Side-chain substitutions in a minibinder against a MoaD/ThiS family protein

The surface covered by the binder was a patch of strands and adjoining loops on a MoaD/ThiS family protein from Anaerolineaceae. The strands presented leucine and methionine side chains, while the loops mixed isoleucines and a proline with polar and acidic residues. The binder was a helical minibinder of 93 residues. All structures and binding effects described here were predicted by computation, and none was measured.

Target sequence: MNKKPVINVRFFSHLKDKAGVDAISMEIAPNSTIADLKQQIIAAYPALDTHLTNILILINSQIAIDEDVIPDDCTVSFMTPIGGG

Starting binder sequence: PSPETLALTVVINLNELAVLLRRSGKISARMFRKAVNVLQKGVDPLLNGEDLDDIFVDFRALAKDLREKSGGRFSKREQRIFNRAVRSLRAHQ

The starting design met the target through its first two helices, using T5, L8, V11, I12 and R23 on helix 1 and Q40, V43 and L47 on helix 2. At each step, a script made substitutions in the best design so far, and the variant was ranked against that design. Every substitution was in the binder.

Step 1 made L8M in helix 1 and L47D in helix 2. L8 had rested against target L56, M79, T80 and P81, and L47 against target L58 and M79. The variant ranked far lower than the starting design. M8 kept only M79, D47 had no lasting contact, and the binder shifted, rearranging other contacts along helix 1. A carboxylate was probably a poor match for those nonpolar strand residues, though the methionine may also have contributed.

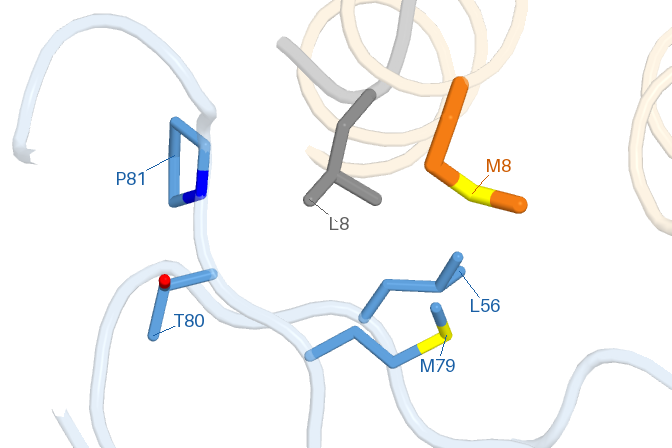
L8M beside target L56, M79, T80 and P81, with the old side chain in gray, the new one in orange and target residues in blue. The close-ups each come from a single predicted structure, whose polar contacts are dashed; the discussion ignores those that don't recur across predictions.

Step 2 combined T5V, V11F and V43F. T5 had touched target P81, V11 target L56, and V43 target L58 and I63. This combination ranked far lower, and the binder could not be placed reliably on the target. Aromatic rings may have been too bulky for the spaces the valines had filled.

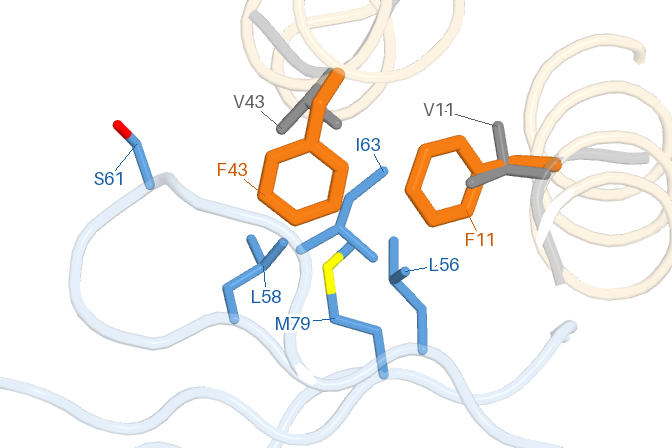
V43F and V11F, laid onto the earlier design's pose, near target L56, L58, I63 and M79.

Step 3 introduced P1F, L8F and V11F. P1, in the loop at the start of the binder, had no regular partner. L8 and V11 had shared target L56, with L8 also reaching M79, T80 and P81. The result ranked far lower, leaving the starting design in place. No dependable binding geometry emerged, possibly because rings on adjacent helical turns crowded the surface around target L56.

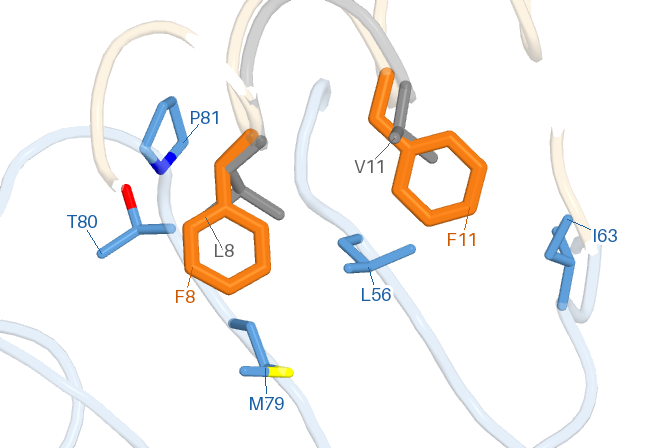
L8F and V11F with target L56, I63, M79, T80 and P81.

Step 4 made T9I in helix 1, D65E in helix 3 and S88A in helix 4. T9 had only grazed target P81, and the others had no persistent target contact. The variant ranked higher and became the best design so far, carrying all three substitutions forward. I9 now packed against P81, while E65 and A88 stayed out of the interface. A larger nonpolar side chain against the proline ring was the likeliest explanation, although T9I was not tested alone.

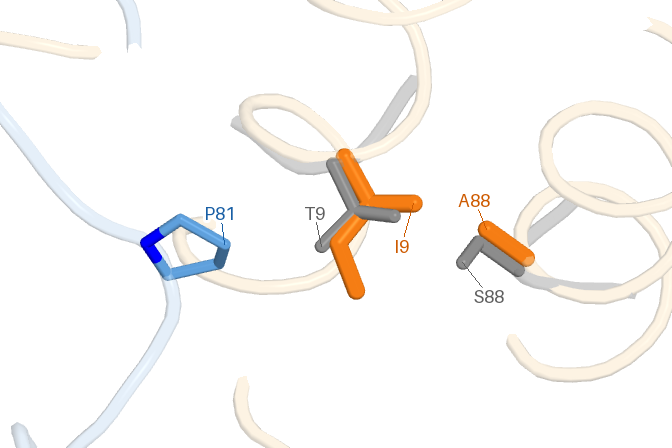
T9I and S88A, shown with target P81.

Step 5 changed helix 1 with T5L, I9M and I12Q. All three old residues had touched target P81, and I12 had also lain against N54, I55 and L56. The design ranked far lower, and its position on the target was uncertain. Placing a polar amide in the largely nonpolar site of I12 was a plausible cause, but could not be separated from the other changes.

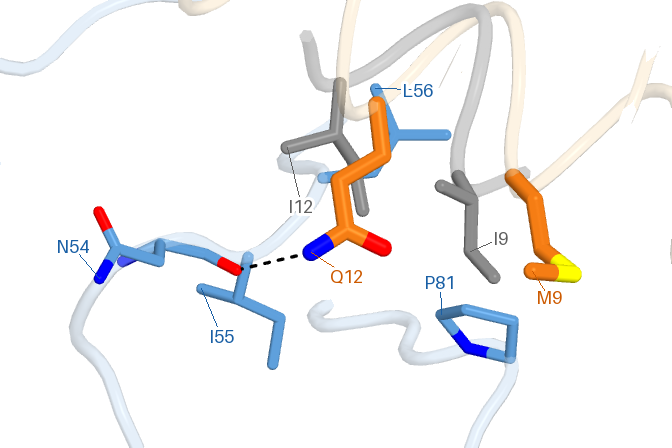
I12Q and I9M beside target N54, I55, L56 and P81.

Step 6 paired T5F with L39F. T5 had leaned on target P81, whereas L39 in helix 2 had just brushed target I63. The pair ranked far lower and gave no trustworthy model of the complex. Either ring might have obstructed the approach of its helix, but there were no contacts from which to judge.

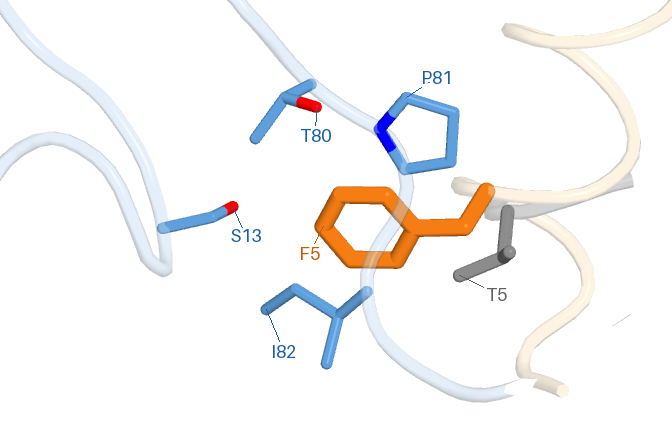
T5F with target S13, T80, P81 and I82.

Step 7 made R33K and V38T in helix 2 and D54G in helix 3, all at positions without a sustained target contact. The ranking was about the same, and the step 4 design was retained. The new residues did not engage the target either, which probably explained the tolerance. Binder L47 regained a contact with target L58 that had lapsed in the step 4 design, with no evident benefit.

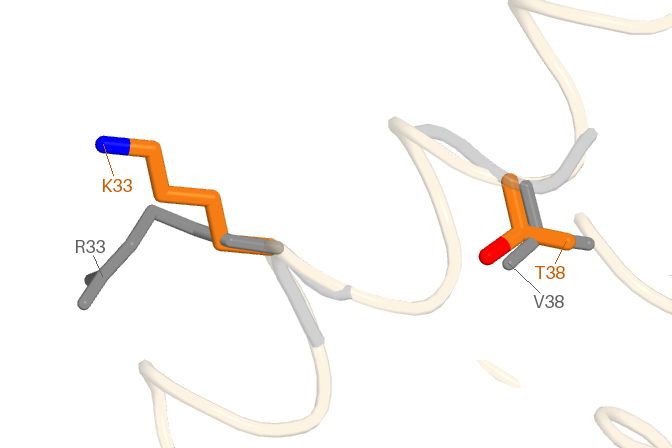
R33K and V38T, with no target residue near enough to be drawn.

Step 8 placed I9Y and R23Y on helix 1. I9 had sat against target P81, and R23 had formed a salt bridge with target E67. This variant ranked far lower. Y9 still met P81, but Y23 only skimmed target I65 and the salt bridge was gone. Losing the charge pair seemed the likelier cost, though tyrosine might also have fitted the proline less well than isoleucine.

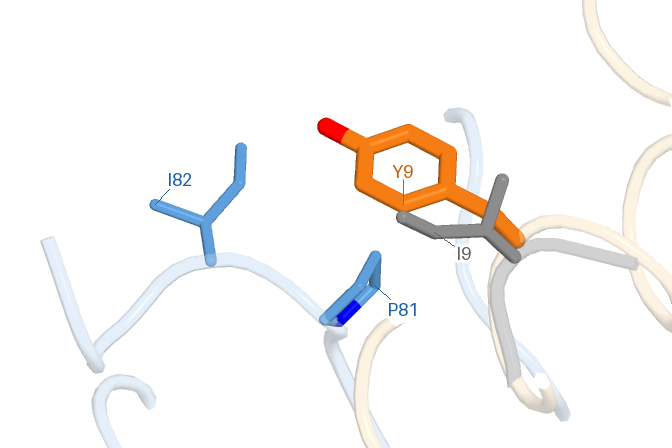
I9Y next to target P81 and I82.

Step 9 combined L8V, N15Y and E16T, all in helix 1. L8 had spanned target L56, M79, T80 and P81, while N15 had lightly touched target I63 and I65, and E16 target N54. Together they ranked far lower. Y15 settled against I63 and I65, but V8 reached only P81, T16 had no stable partner, and binder I12 lost target N54. Valine was probably too short to reach the strands, which could have masked any gain at position 15.

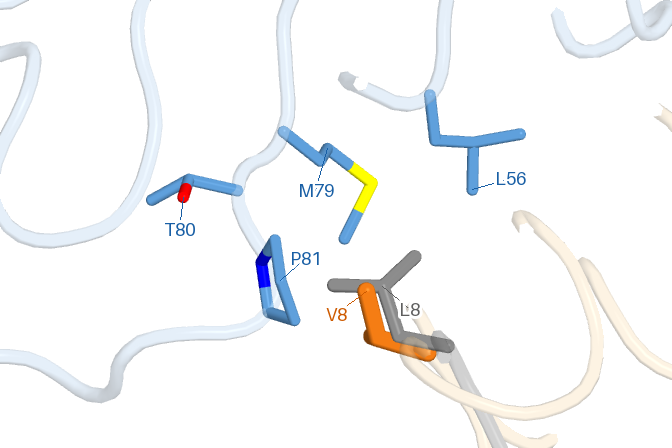
L8V with target L56, M79, T80 and P81.

Step 10 made I12S and Q40S. I12 had covered target N54, I55, L56 and P81. Q40 had hydrogen-bonded to the backbone of target S61 and I63 and rested on Q62. The double substitution ranked far lower. S12 retained only P81, and binder L8 lost target L56 and T80. S40 hydrogen-bonded to Q62 and the I63 backbone, and binder D44 gained a hydrogen bond to S61. These polar contacts apparently could not make up for the lost nonpolar packing.

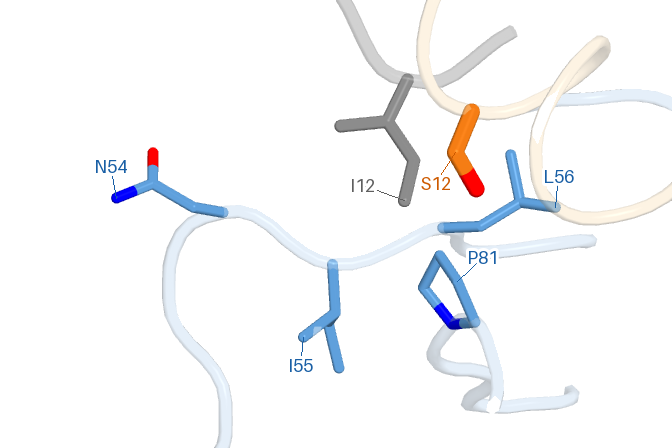
I12S beside target N54, I55, L56 and P81.

Step 11 introduced T5D, I9S and K41R. T5 and I9 had both contacted target P81, while K41 in helix 2 had no consistent partner. The variant ranked far lower than the step 4 design. D5 kept P81 and added packing and a backbone hydrogen bond with target I82, but neither S9 nor R41 held on to the target. The cost may have come from removing the isoleucine, from putting a charge against nonpolar residues, or from both.

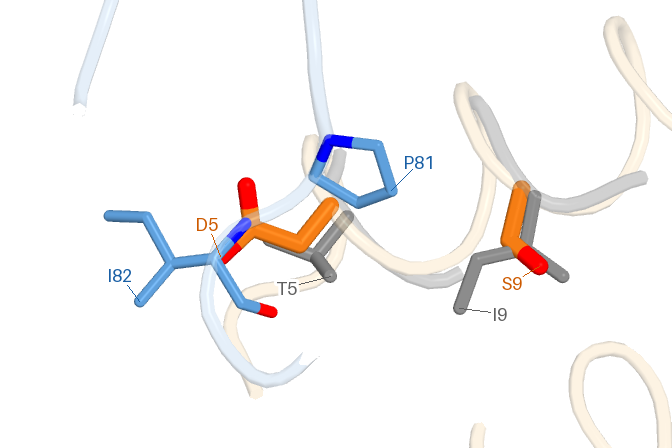
T5D and I9S with target P81 and I82.

Step 12 made L8R, V11L and L47V. L8 had occupied the site formed by target L56, M79, T80 and P81, flanked by V11 on L56 and L47 on M79. The set ranked far lower, with no well-defined placement of the binder. Arginine is long and costly to strip of water, so it was probably ill suited to this site, although the other substitutions also reshaped the packing.

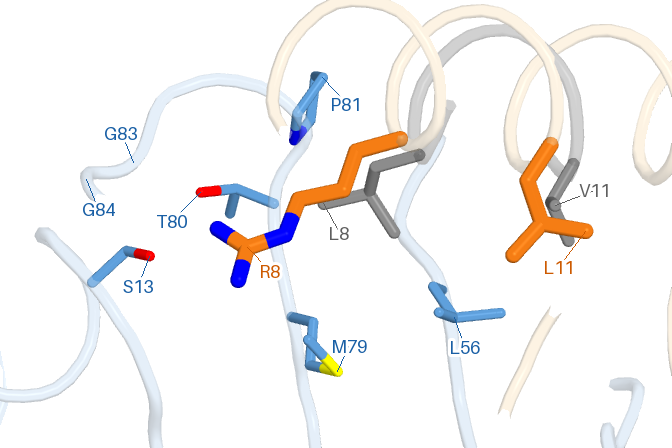
L8R and V11L among target residues including L56, M79, T80 and P81.

Step 13 paired E16I with Q40Y. E16 had made only glancing contact with target N54, whereas Q40 had touched target Q62 and hydrogen-bonded to the S61 and I63 backbone. This pair ranked far lower, and the prediction did not settle on a reliable complex. A rigid tyrosine ring probably could not reproduce the hydrogen-bond geometry of the glutamine amide, though E16I may have shared the blame.

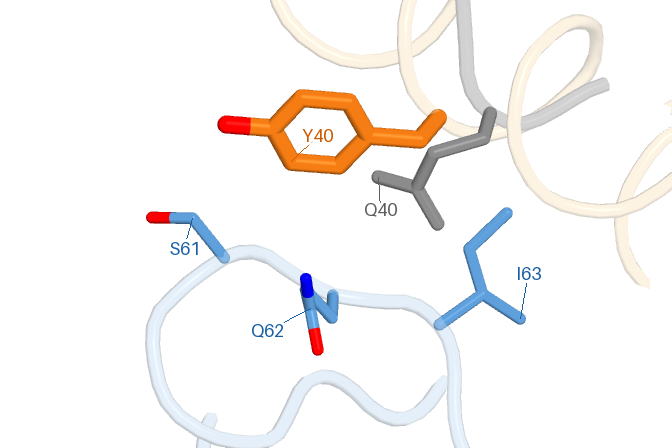
Q40Y beside target S61, Q62 and I63.

Step 14 combined L8A, I9L and I12M. The old residues had clustered around target P81, with L8 extending to L56, M79 and T80, and I12 to N54, I55 and L56. The result ranked far lower. L9 kept P81, but A8 scarcely reached L56 and P81, and M12 lost L56. Binder V11 and L46 picked up target I63 and M79 respectively, and binder N15 also met I63, while the salt bridge from R23 to target E67 disappeared. All three replacements were nonpolar, suggesting that size and shape mattered as well.

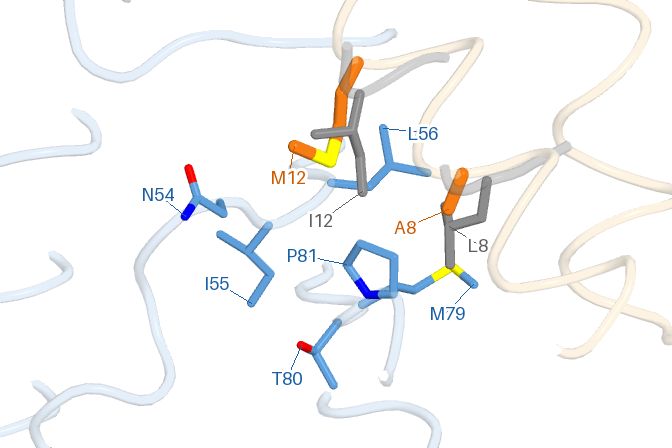
I12M and L8A with target N54, I55, L56, M79, T80 and P81.

Step 15 altered helix 2 with V43P and L47N. V43 had lain against target L58 and I63, and L47 against target M79. The variant ranked far lower, and its bound arrangement was unresolved. Proline lacks the backbone amide hydrogen that a helix uses and may have distorted helix 2, while asparagine would have offered a polar group to the methionine.

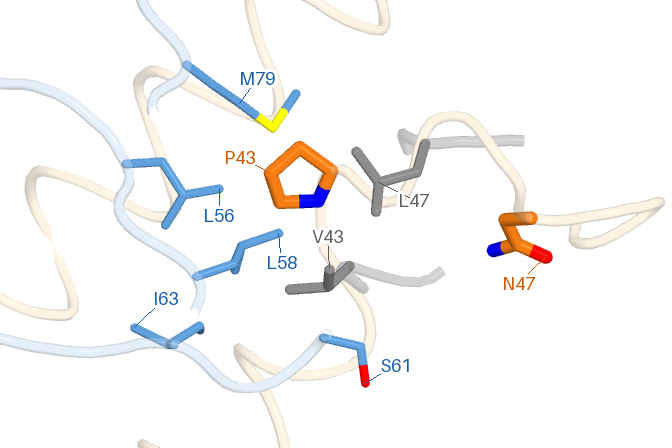
V43P and L47N, laid onto the earlier design's pose, near target L56, L58, I63 and M79.

Step 16 made N15L and L20D in helix 1. N15 had been in marginal contact with target I63 and I65, and L20 had no regular contact. The variant ranked higher and, with both substitutions, replaced the step 4 design as the best design so far. L15 packed against both isoleucines, binder Q40 gained packing with I63, and D20 remained outside the interface. Leucine probably suited this nonpolar pair better than asparagine, although L20D was not tested separately. Tyrosine had reached the same pair in step 9, but in a binder lacking L8.

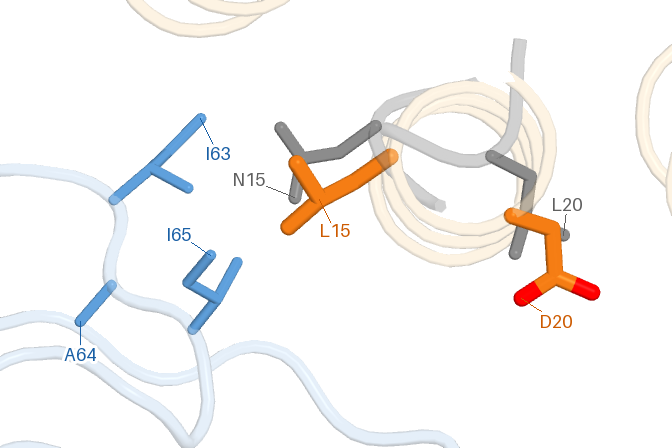
N15L and L20D, shown with target I63, A64 and I65.

Step 17 introduced V11L, V36I and V43Y. V11 had touched target L56. In helix 2, V36 had grazed target I63, and V43 had rested on L58 and I63. This design ranked lower and was not kept. L11 added I63, I36 had no lasting contact, and Y43 kept L58 but exchanged I63 for L56. Binder L8 lost target M79 and T80, and binder L15 lost target I65, suggesting that the larger side chains displaced their neighbors.

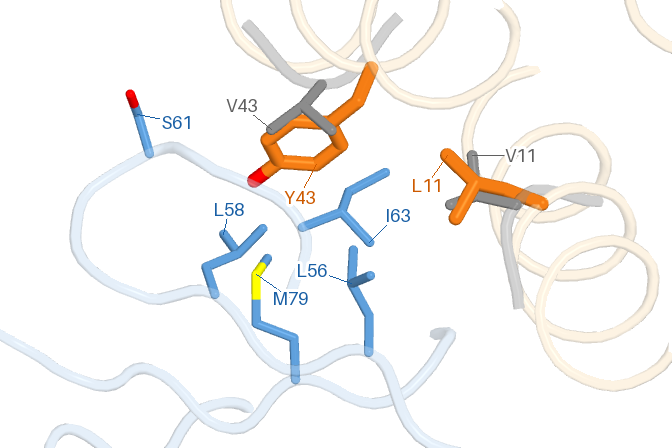
V43Y and V11L near target L56, L58, I63 and M79.

The best design overall came from step 16 and carried T9I, N15L, L20D, D65E and S88A. It ranked higher than the starting design, and its interface was predicted with confidence.

Final binder sequence: PSPETLALIVVINLLELAVDLRRSGKISARMFRKAVNVLQKGVDPLLNGEDLDDIFVDFRALAKELREKSGGRFSKREQRIFNRAVRALRAHQ

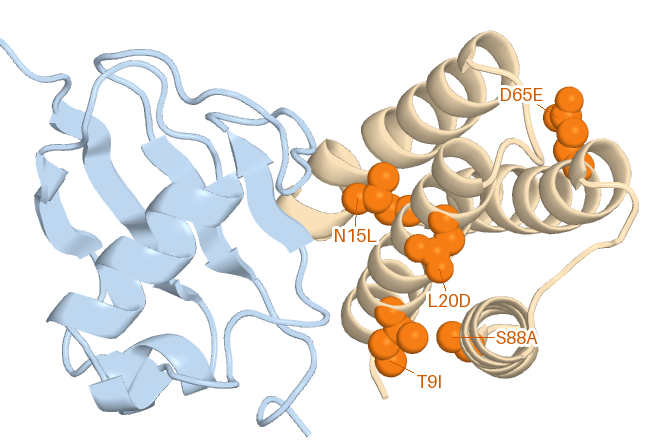
The whole final complex, with the target in pale blue, the binder in pale orange and the side chains that differ from the start as orange spheres.

Against this target, the predictions favored a closely fitted face of aliphatic side chains. On helix 1, binder L8 spanned target L56, M79, T80 and P81, binder I12 covered target N54, I55, L56 and P81, and binder V11 met target L56. On helix 2, binder V43 lay against target L58 and I63, and binder L47 against target M79. Both improvements included turning a weakly engaged polar residue into a branched nonpolar one, giving I9 against target P81 and L15 against target I63 and I65. The favored polar contacts came from a glutamine at binder position 40, hydrogen-bonded to the backbone of target S61 and I63, and an arginine at position 23, paired with target E67.

The predictions disfavored variants that shortened binder L8 or I12, put polar or charged groups on the nonpolar face, placed aromatic rings at positions 8, 11 or 43, introduced proline into helix 2, or replaced R23 or Q40. Because substitutions always came in groups, these preferences for individual positions remained inferences. Overall, predicted binding improved when nonpolar packing was extended at the edges of the interface and the central side chains were preserved.